Substitutions in a nanobody against a phage tail assembly protein

The target is a phage tail assembly protein from Lachnospiraceae.

Target sequence: MANMNFDFNKIQRSFFKTTLKDGRELVVKMPMKKTFEKITAAQEMDLEEMSVADAMDTLGAICAEVLSNNLNKEKITMKYMTDNYDTEEMGEFIKGFMNFVKGVKADPN

Starting nanobody, numbered sequentially along the chain: EVQLVESGGGLVQPGRSLTLSCAASGFTVSSREMGWYRQAPGKQRELVAAIWGSYIEYADSVKGRFTISRDNAKNSIYLQMNSLRPEDTALYYCAIIRLILGGPPSASSVIYWGQGTQVTVSS

A model of the two together, with the target as the first chain:
């Protein structure tokens, strides 16, 4: 026989922590519904059919928006992302973040 | 060269329907966020509808009456406008929008405007 006491106010939260190339550490919050939907729509697109510039802009916009949604309200610009990260790096970040959002915890404990 | 060519505007009575078309060239509509904006006399341009991949957004004032769609084979987007009202009277613009995830794509987010097509709803 198992007794369970579930308290919504005491849920242990997983969080998505990331370290930028400039050393900043961000605790990224769960995306708003609209942001999640737009990222999902982007993942369905064939980025290989886009120009390199359009792919960079798409991935940069996504990363900047996701990272700017952090506990300290630090703004991360699209320019910073595209100046310092390539498409492979940004693609891997988006994949990792979306795995976390979909219930796969990226917990380094 | 990027071009956006709108068509389908006109004078209609309240309650009637119109379909606006926007034929694009110089880029692929499926690779960009696209939208319809409108400017009523004396007003600022406002978003009517936007489409980005499978994501669609509508202004509250047109939800349930207007439908945005995309035809990749014709490299075009459309706006089906049903149950038109006098307050829908405006110059309607097709637009390419800079991708913004967390907020509404205001007119300041537009990177290319079409020429506009007039819709007038009057008794």
């Amino acid at each position: 026989m198992a007794n369970m006491n579930f308290d919504f106010n005491k849920i242990q939260r997983s969080f998505f922590k990331t370290t930028l190339k400039d050393g900043r550490e961000l605790v990224v919050k769960m995306p708003m519904k609209k942001t999640f939907e737009k990222i999902t729509a982007a993942q369905e697109m064939d980025l290989e059919e886009m120009s390199v510039a359009d792919a960079m802009d798409t991935l940069g916009a996504i990363c900047a928006e996701v990272l700017s949604n952090n506990l300290n309200k630090e703004k991360i610009t699209m320019k910073y992302m595209t100046d310092n990260y390539d498409t492979e790096e940004m693609g891997e970040f988006i994949k990792g973040f979306m795995n976390f959002v979909k219930g796969v915890k990226a917990d380094p404990n | 060269e990027v071009q956006l060519v709108e068509s389908g505007g006109g004078l209609v009575q309240p309650g009637r329907s119109l379909t606006l078309s926007c034929a694009a060239s110089g880029f692929t509509v499926s690779s960009r966020e696209m939208g319809w904006y409108r400017q009523a006399p004396g007003k600022q341009r406002e978003l009517v509808a936007a489409i980005w991949g499978s994501y669609i957004e509508y202004a509250d004032s047109v939800k349930g009456r207007f439908t945005i769609s995309r035809d990749n084979a014709k490299n075009s987007i459309y706006l089906q406008m049903n149950s038109l009202r006098p307050e829908d009277t405006a110059l309607y613009y097709c637009a390419i929008i800079r991708l913004i995830l967390g907020g509404p794509p205001s007119a300041s987010s537009v990177i290319y405007w079409g020429q506009g097509t007039q819709v007038t709803v009057s008794s």

Everything said here about structures and binding comes from computational prediction rather than measurement.

Problem: Is p.Trp52Leu, in the binder's CDR2, good or bad news for binding?

Solution: It is predicted to be good news, and this mutant becomes the incumbent, the best design so far. Trp52 hydrogen-bonds to the backbone of target Lys38 and lies against Lys38, Ala42, Met45 and Thr58. Leucine keeps only Ala42 and Met45, while binder Leu99 gains contact with target Ile62. A smaller hydrophobic side chain may fit this nonpolar patch well enough to outweigh the lost bond.

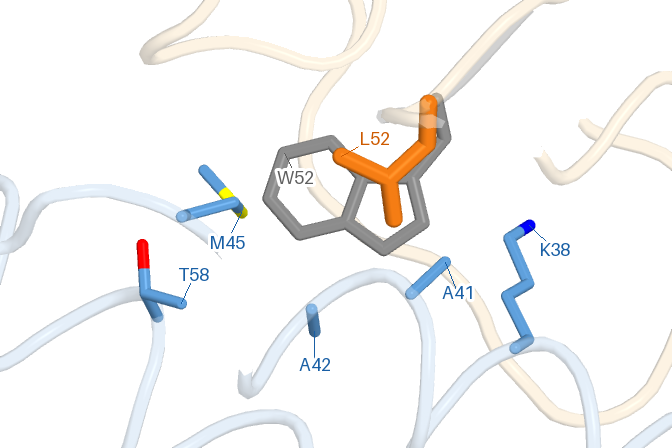
The p.Trp52Leu site, with the old side chain in gray, the new one in orange, and target Lys38, Ala41, Ala42, Met45 and Thr58 in blue. Each close-up shows one of several predicted models, with close polar atoms joined by dashes; the description keeps to bonds found in a majority of the models.

Problem: What happens to binding if we go with p.Tyr55Val in CDR2?

Solution: Predicted binding gets much weaker, so the incumbent stays. Tyr55 rests against target Glu37 and Lys38, whereas the valine mutant cannot be placed reliably on the target. Lost packing may contribute, but there are no dependable new contacts to show the cause.

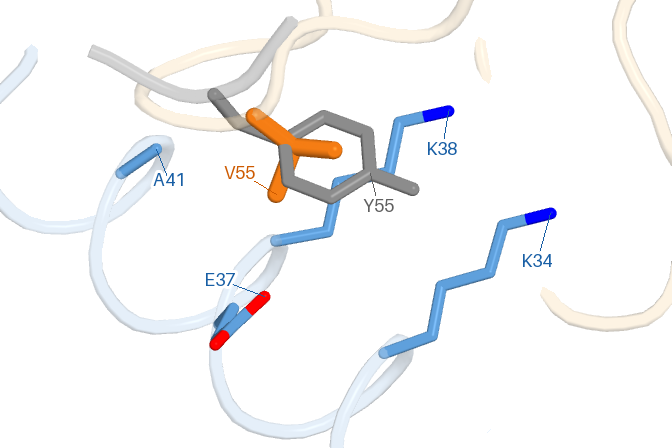
The p.Tyr55Val mutant laid onto the earlier design's pose, beside target Lys34, Glu37, Lys38 and Ala41.

Problem: What happens to binding in the CDR1 mutant p.Ser30Ile/p.Arg32Gly?

Solution: It is expected to fall sharply, and neither substitution is kept. In the incumbent, Ser30 only grazes target Met45, while Arg32 forms a salt bridge with target Asp54. The mutant has no trustworthy bound arrangement. Glycine removes the charge and may loosen the loop, but its effect cannot be separated from that of isoleucine.

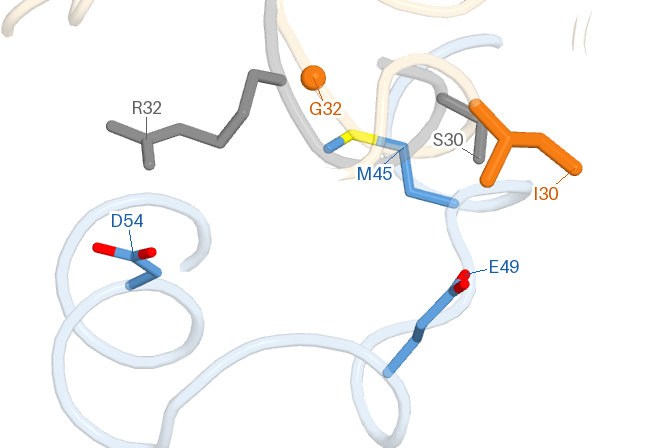
The p.Ser30Ile/p.Arg32Gly mutant laid onto the earlier design's pose, with target Met45, Glu49 and Asp54.

Problem: What does p.Ile100Val, in CDR3, do to the interaction with the target?

Solution: It tightens the modelled interaction, and Val100 is carried forward. Both residues hydrogen-bond to target Lys38 through their own backbone. Valine is a carbon smaller, but the unchanged contact does not explain the gain.

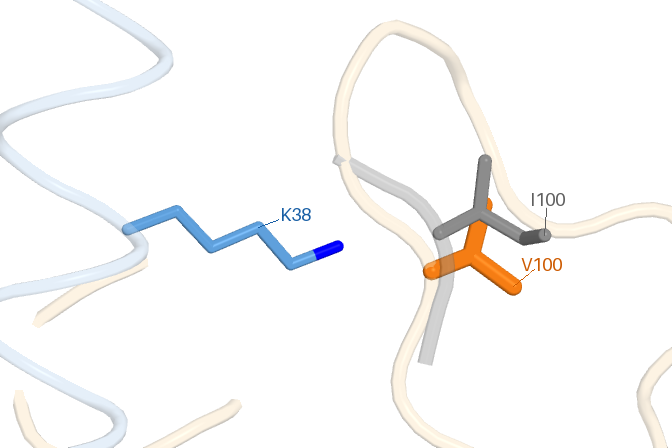
The p.Ile100Val substitution beside target Lys38.

Problem: May I ask whether p.Leu101Phe, in CDR3, is bad news for binding?

Solution: No, the prediction is good news, and this mutant is the new incumbent. Leu101 sits against target Lys38, Ile39, Ile62 and Glu65. Phenylalanine keeps these neighbours and also reaches Ala61. Its larger, flat ring probably fills the space among these helical residues more completely.

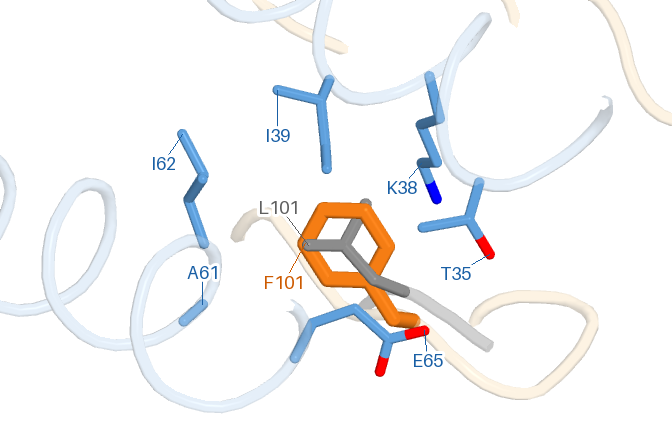
The p.Leu101Phe substitution among target Thr35, Lys38, Ile39, Ala61, Ile62 and Glu65.

Problem: What happens to binding if we go with p.Glu33Asn/p.Leu52Trp, in CDR1 and CDR2?

Solution: Computed binding gets far weaker, and the incumbent stands. Glu33 forms a salt bridge with target Lys38, while the shorter, neutral asparagine finds no lasting partner. Leu52 touches target Lys38, Ala41, Ala42 and Met45; tryptophan bonds to the Lys38 backbone but packs against only Ala41 and Met45. Binder Leu99 also loses target Ala42. The missing charge, the added bulk or both could be responsible.

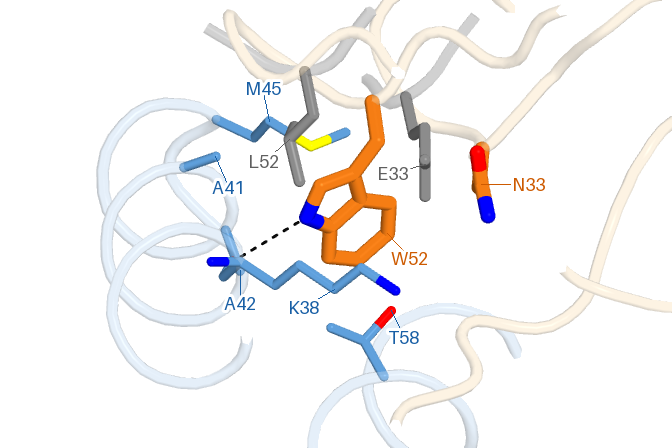
The p.Glu33Asn/p.Leu52Trp substitutions with target Lys38, Ala41, Ala42, Met45 and Thr58.

Problem: What happens to binding in the CDR3 mutant p.Phe101Trp?

Solution: It is predicted to drop steeply, so Phe101 stays. Tryptophan still meets target Lys38, Ile39, Ile62 and Glu65, adds Thr35, and trades packing against Ala61 for a hydrogen bond to its backbone. Binder Leu99 loses target Ala42. The larger ring system may crowd the site despite its new contacts.

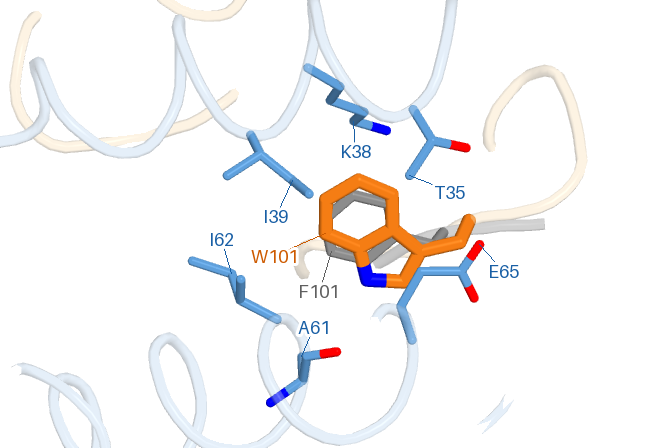
The p.Phe101Trp substitution among target Thr35, Lys38, Ile39, Ala61, Ile62 and Glu65.

Problem: What does p.Glu33Tyr/p.Glu57Asp, in CDR1 and CDR2, do to the interaction?

Solution: It tightens the predicted interaction, and both substitutions join the incumbent. At position 33, the salt bridge to target Lys38 gives way to a hydrogen bond and packing, plausibly because tyrosine suits both the lysine's amino group and its hydrocarbon stem. Binder Asp57 preserves the salt bridge to target Lys34 with a shorter side chain. Elsewhere, binder Ser31 gains a hydrogen bond to target Glu49, and binder Leu99 loses target Ala42. Neither substitution can be credited alone.

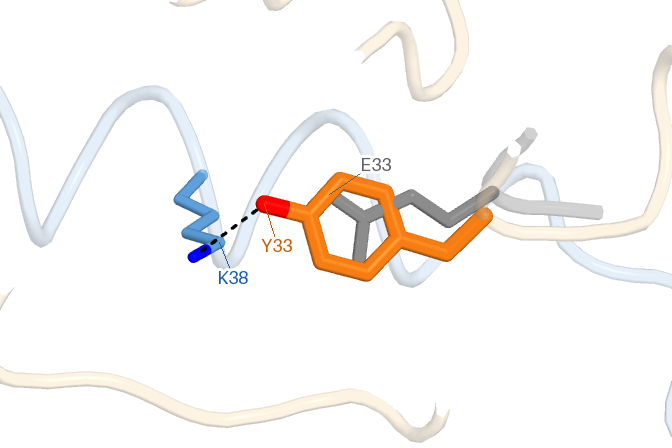
The p.Glu33Tyr substitution beside target Lys38.

Problem: Is p.Leu99Val/p.Phe101Arg, in CDR3, good or bad news for binding?

Solution: It is very bad news for predicted binding, and the pair is dropped. Leu99 and Phe101 both lean on target Lys38 and Ile62, with the ring also covering Ile39, Ala61 and Glu65. No reliable complex emerges for the mutant. Shortening one hydrophobic residue and making the other charged probably undermines this packing, though their shares are unknown.

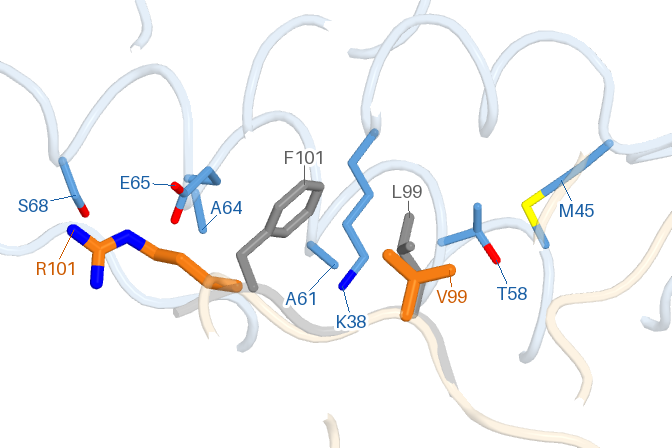
The p.Leu99Val/p.Phe101Arg mutant laid onto the earlier design's pose, near target Lys38, Met45, Thr58, Ala61 and Glu65.

Problem: What happens to binding if we go with p.Tyr55Phe in CDR2?

Solution: Nothing really; predicted binding is roughly unchanged, and the incumbent keeps Tyr55. Either ring lies along target Lys34, Glu37 and Lys38, which suggests that the tyrosine hydroxyl adds little.

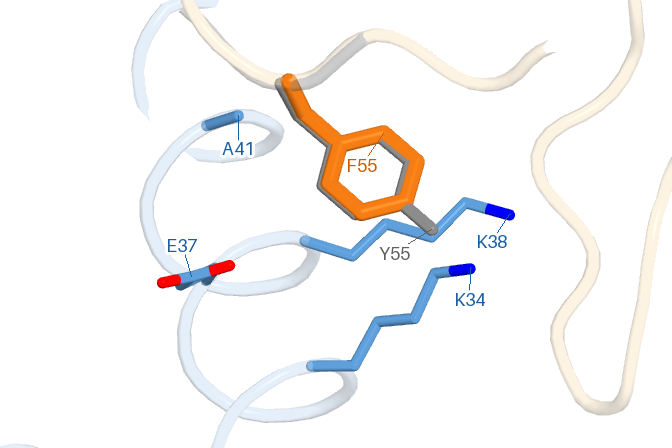
The p.Tyr55Phe substitution beside target Lys34, Glu37, Lys38 and Ala41.

Problem: What happens to binding in the CDR3 mutant p.Phe101Ser?

Solution: It is expected to go down a long way, and serine is not kept. This small, polar residue loses all the ring's contacts and touches target Met78 instead. Binder Arg98 and Leu99 gain packing against target Asp57 and Ala61, respectively, and the binder's Gly102 backbone bonds to target Glu65. However, binder Tyr33 lets go of target Lys38, and binder Ser31 of target Met45. Without the ring, the interface seems to shift into a poorer arrangement.

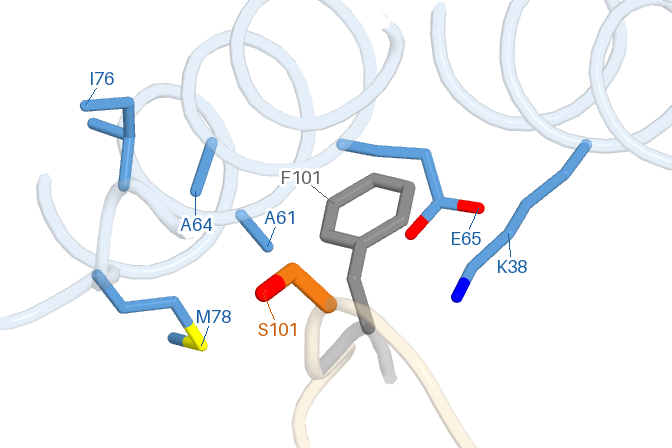
The p.Phe101Ser site with the old binder laid onto the new pose, showing target Lys38, Ala61, Glu65 and Met78.

Problem: What does p.Thr28Tyr, in CDR1, do to the interaction?

Solution: It loosens the modelled interaction, so Thr28 remains. Threonine hydrogen-bonds to target Glu49 through both backbone and side chain, whereas tyrosine merely rests against it. A hydroxyl close to the backbone probably lets both groups reach the glutamate together.

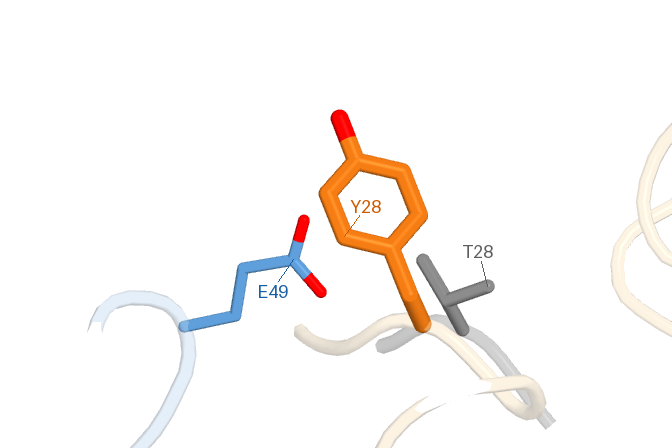
The p.Thr28Tyr substitution beside target Glu49.

Problem: May I ask whether p.Leu99Tyr, in CDR3, is bad news for binding?

Solution: Yes, it is predicted to be very bad news, and the incumbent holds. Tyrosine keeps leucine's contacts with target Lys38 and Ile62, adds Ala42 and Ala61, and hydrogen-bonds to Glu65. Yet target Lys38 loses its hydrogen bond and packing with binder Tyr33, and its packing with binder Phe101. The bigger residue appears to gain contacts at its neighbours' expense.

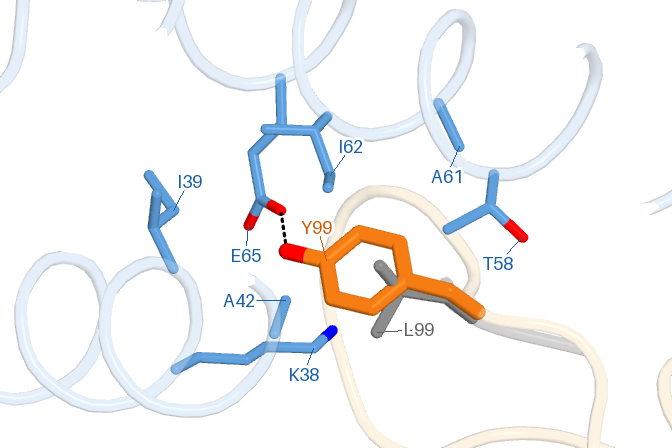
The p.Leu99Tyr substitution among target Lys38, Ala42, Ala61, Ile62 and Glu65.

Problem: What happens to binding if we go with p.Leu52Trp alone, in CDR2?

Solution: Predicted binding gets much weaker, so Leu52 stays. Tryptophan keeps target Ala42 and Met45, exchanges Ala41 for Thr58, and bonds to the Lys38 backbone. Binder Ser54 gains a hydrogen bond to target Glu44, and binder Leu99 reaches target Ala61. In CDR1, however, Thr28 loses its bonds to target Glu49 and Ser31 leaves target Met45. Bulk at position 52 may change how the neighbouring loop sits.

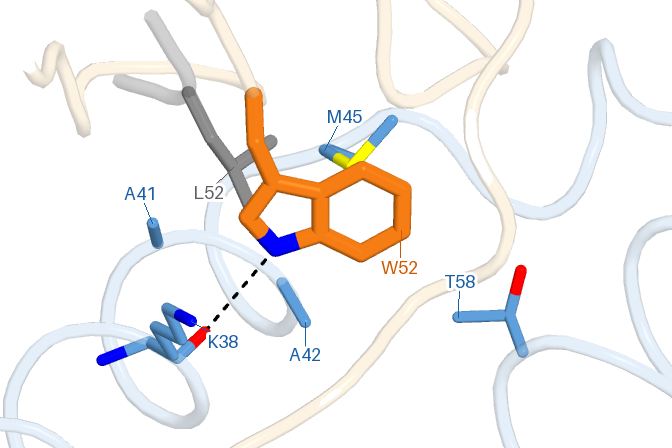
The p.Leu52Trp substitution with target Lys38, Ala41, Ala42, Met45 and Thr58.

Problem: What happens to binding in the CDR3 mutant p.Phe101Leu?

Solution: It is computed to fall greatly, and Phe101 is retained. Leucine holds on to target Lys38, Ile62 and Glu65 but misses Ile39 and Ala61. The binder gains a backbone hydrogen bond from Gly103 to target Lys38, but loses the Thr28 backbone bond to target Glu49, Ser31's contact with target Met45, and Tyr55's with target Lys34. Leucine again seems to underfill the site.

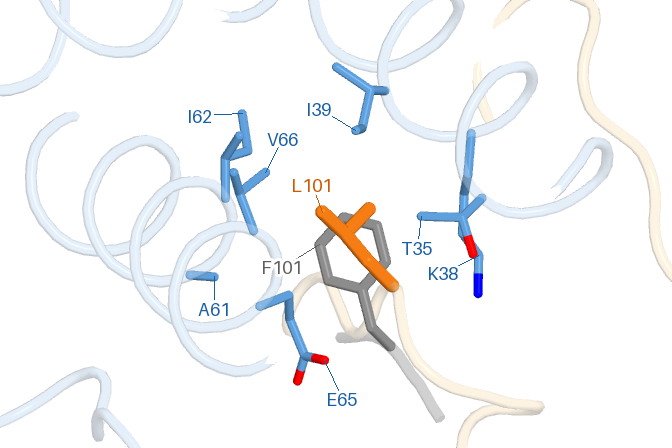
The p.Phe101Leu substitution among target Lys38, Ile39, Ala61, Ile62 and Glu65.

Problem: What does p.Tyr55Thr, in CDR2, do to the interaction?

Solution: Nothing notable; the predicted interaction holds, and the incumbent is unchanged. Threonine keeps target Glu37 but gives up Lys34 and Lys38. Binder Leu99 picks up target Ala42 and Ala61, perhaps compensating, while binder Ser31 loses its bond to target Glu49. A ring therefore seems dispensable here. The contacts do not explain why similarly sized valine fares so much worse in an earlier incumbent.

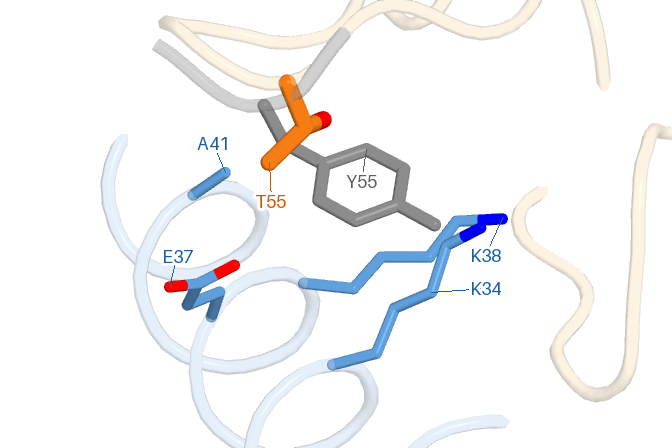
The p.Tyr55Thr substitution beside target Lys34, Glu37, Lys38 and Ala41.

Problem: Is p.Leu99Trp, in CDR3, good or bad news for binding?

Solution: It is very bad news in the prediction, and Leu99 stays. Tryptophan remains against target Lys38 but leaves Ile62 for Ala42 and Met45. Although binder Tyr55 gains target Ala41, binder Leu52 loses target Ala42, and binder Tyr33 loses its bond and packing with target Lys38. As with tyrosine at position 99, a large ring seems to displace useful neighbours.

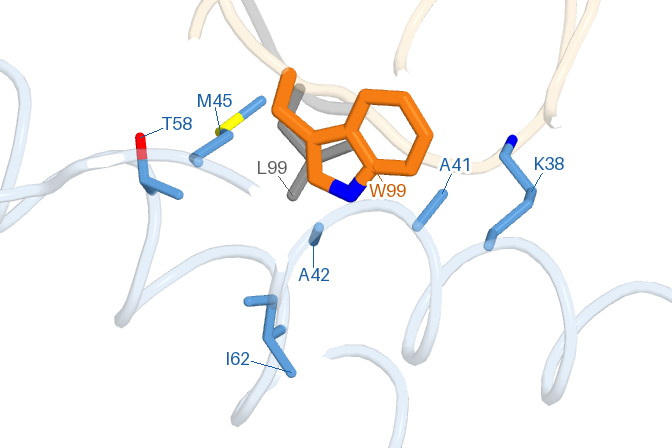
The p.Leu99Trp substitution among target Lys38, Ala41, Ala42, Met45, Thr58 and Ile62.

Problem: Which design is best overall?

Solution: It is p.Glu33Tyr/p.Trp52Leu/p.Glu57Asp/p.Ile100Val/p.Leu101Phe, which has a confidently modelled interface and is predicted to bind far better than the starting nanobody.

Final sequence: EVQLVESGGGLVQPGRSLTLSCAASGFTVSSRYMGWYRQAPGKQRELVAAILGSYIDYADSVKGRFTISRDNAKNSIYLQMNSLRPEDTALYYCAIIRLVFGGPPSASSVIYWGQGTQVTVSS

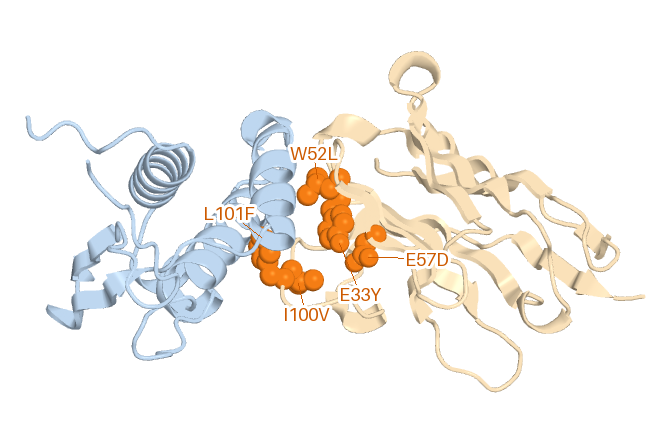
The whole final complex, with the target in pale blue, the binder in pale orange and the side chains that differ from the start as orange spheres.

Problem: What does this target want from a binder?

Solution: The predictions favor closely fitted packing around target Lys38 and the nonpolar helical surface beside it. On the binder, that means phenylalanine at 101 against target Ile39, Ala61 and Ile62, leucine at 99 against target Lys38 and Ile62, and leucine at 52 against target Ala41, Ala42 and Met45. Binder Tyr33 and the Val100 backbone hydrogen-bond to the same lysine, although the benefit of Tyr33 is seen only together with binder Asp57.

Around this core, the favored design has polar partners: Thr28 and Ser31 for target Glu49, Arg32 for target Asp54, Arg98 for target Asp57, and its own Asp57 for target Lys34. Of these, only Thr28 is tested alone. Binder position 55 accepts tyrosine, phenylalanine or threonine about equally.

The predictions argue against tryptophan at 52, large rings at 99, leucine, serine or tryptophan at 101, tyrosine at 28 and valine at 55. They also disfavor the paired substitutions that remove Arg32 or put arginine at 101. Above all, they favor side chains that fit while leaving their neighbours' contacts intact, even when a larger residue would touch more of the target.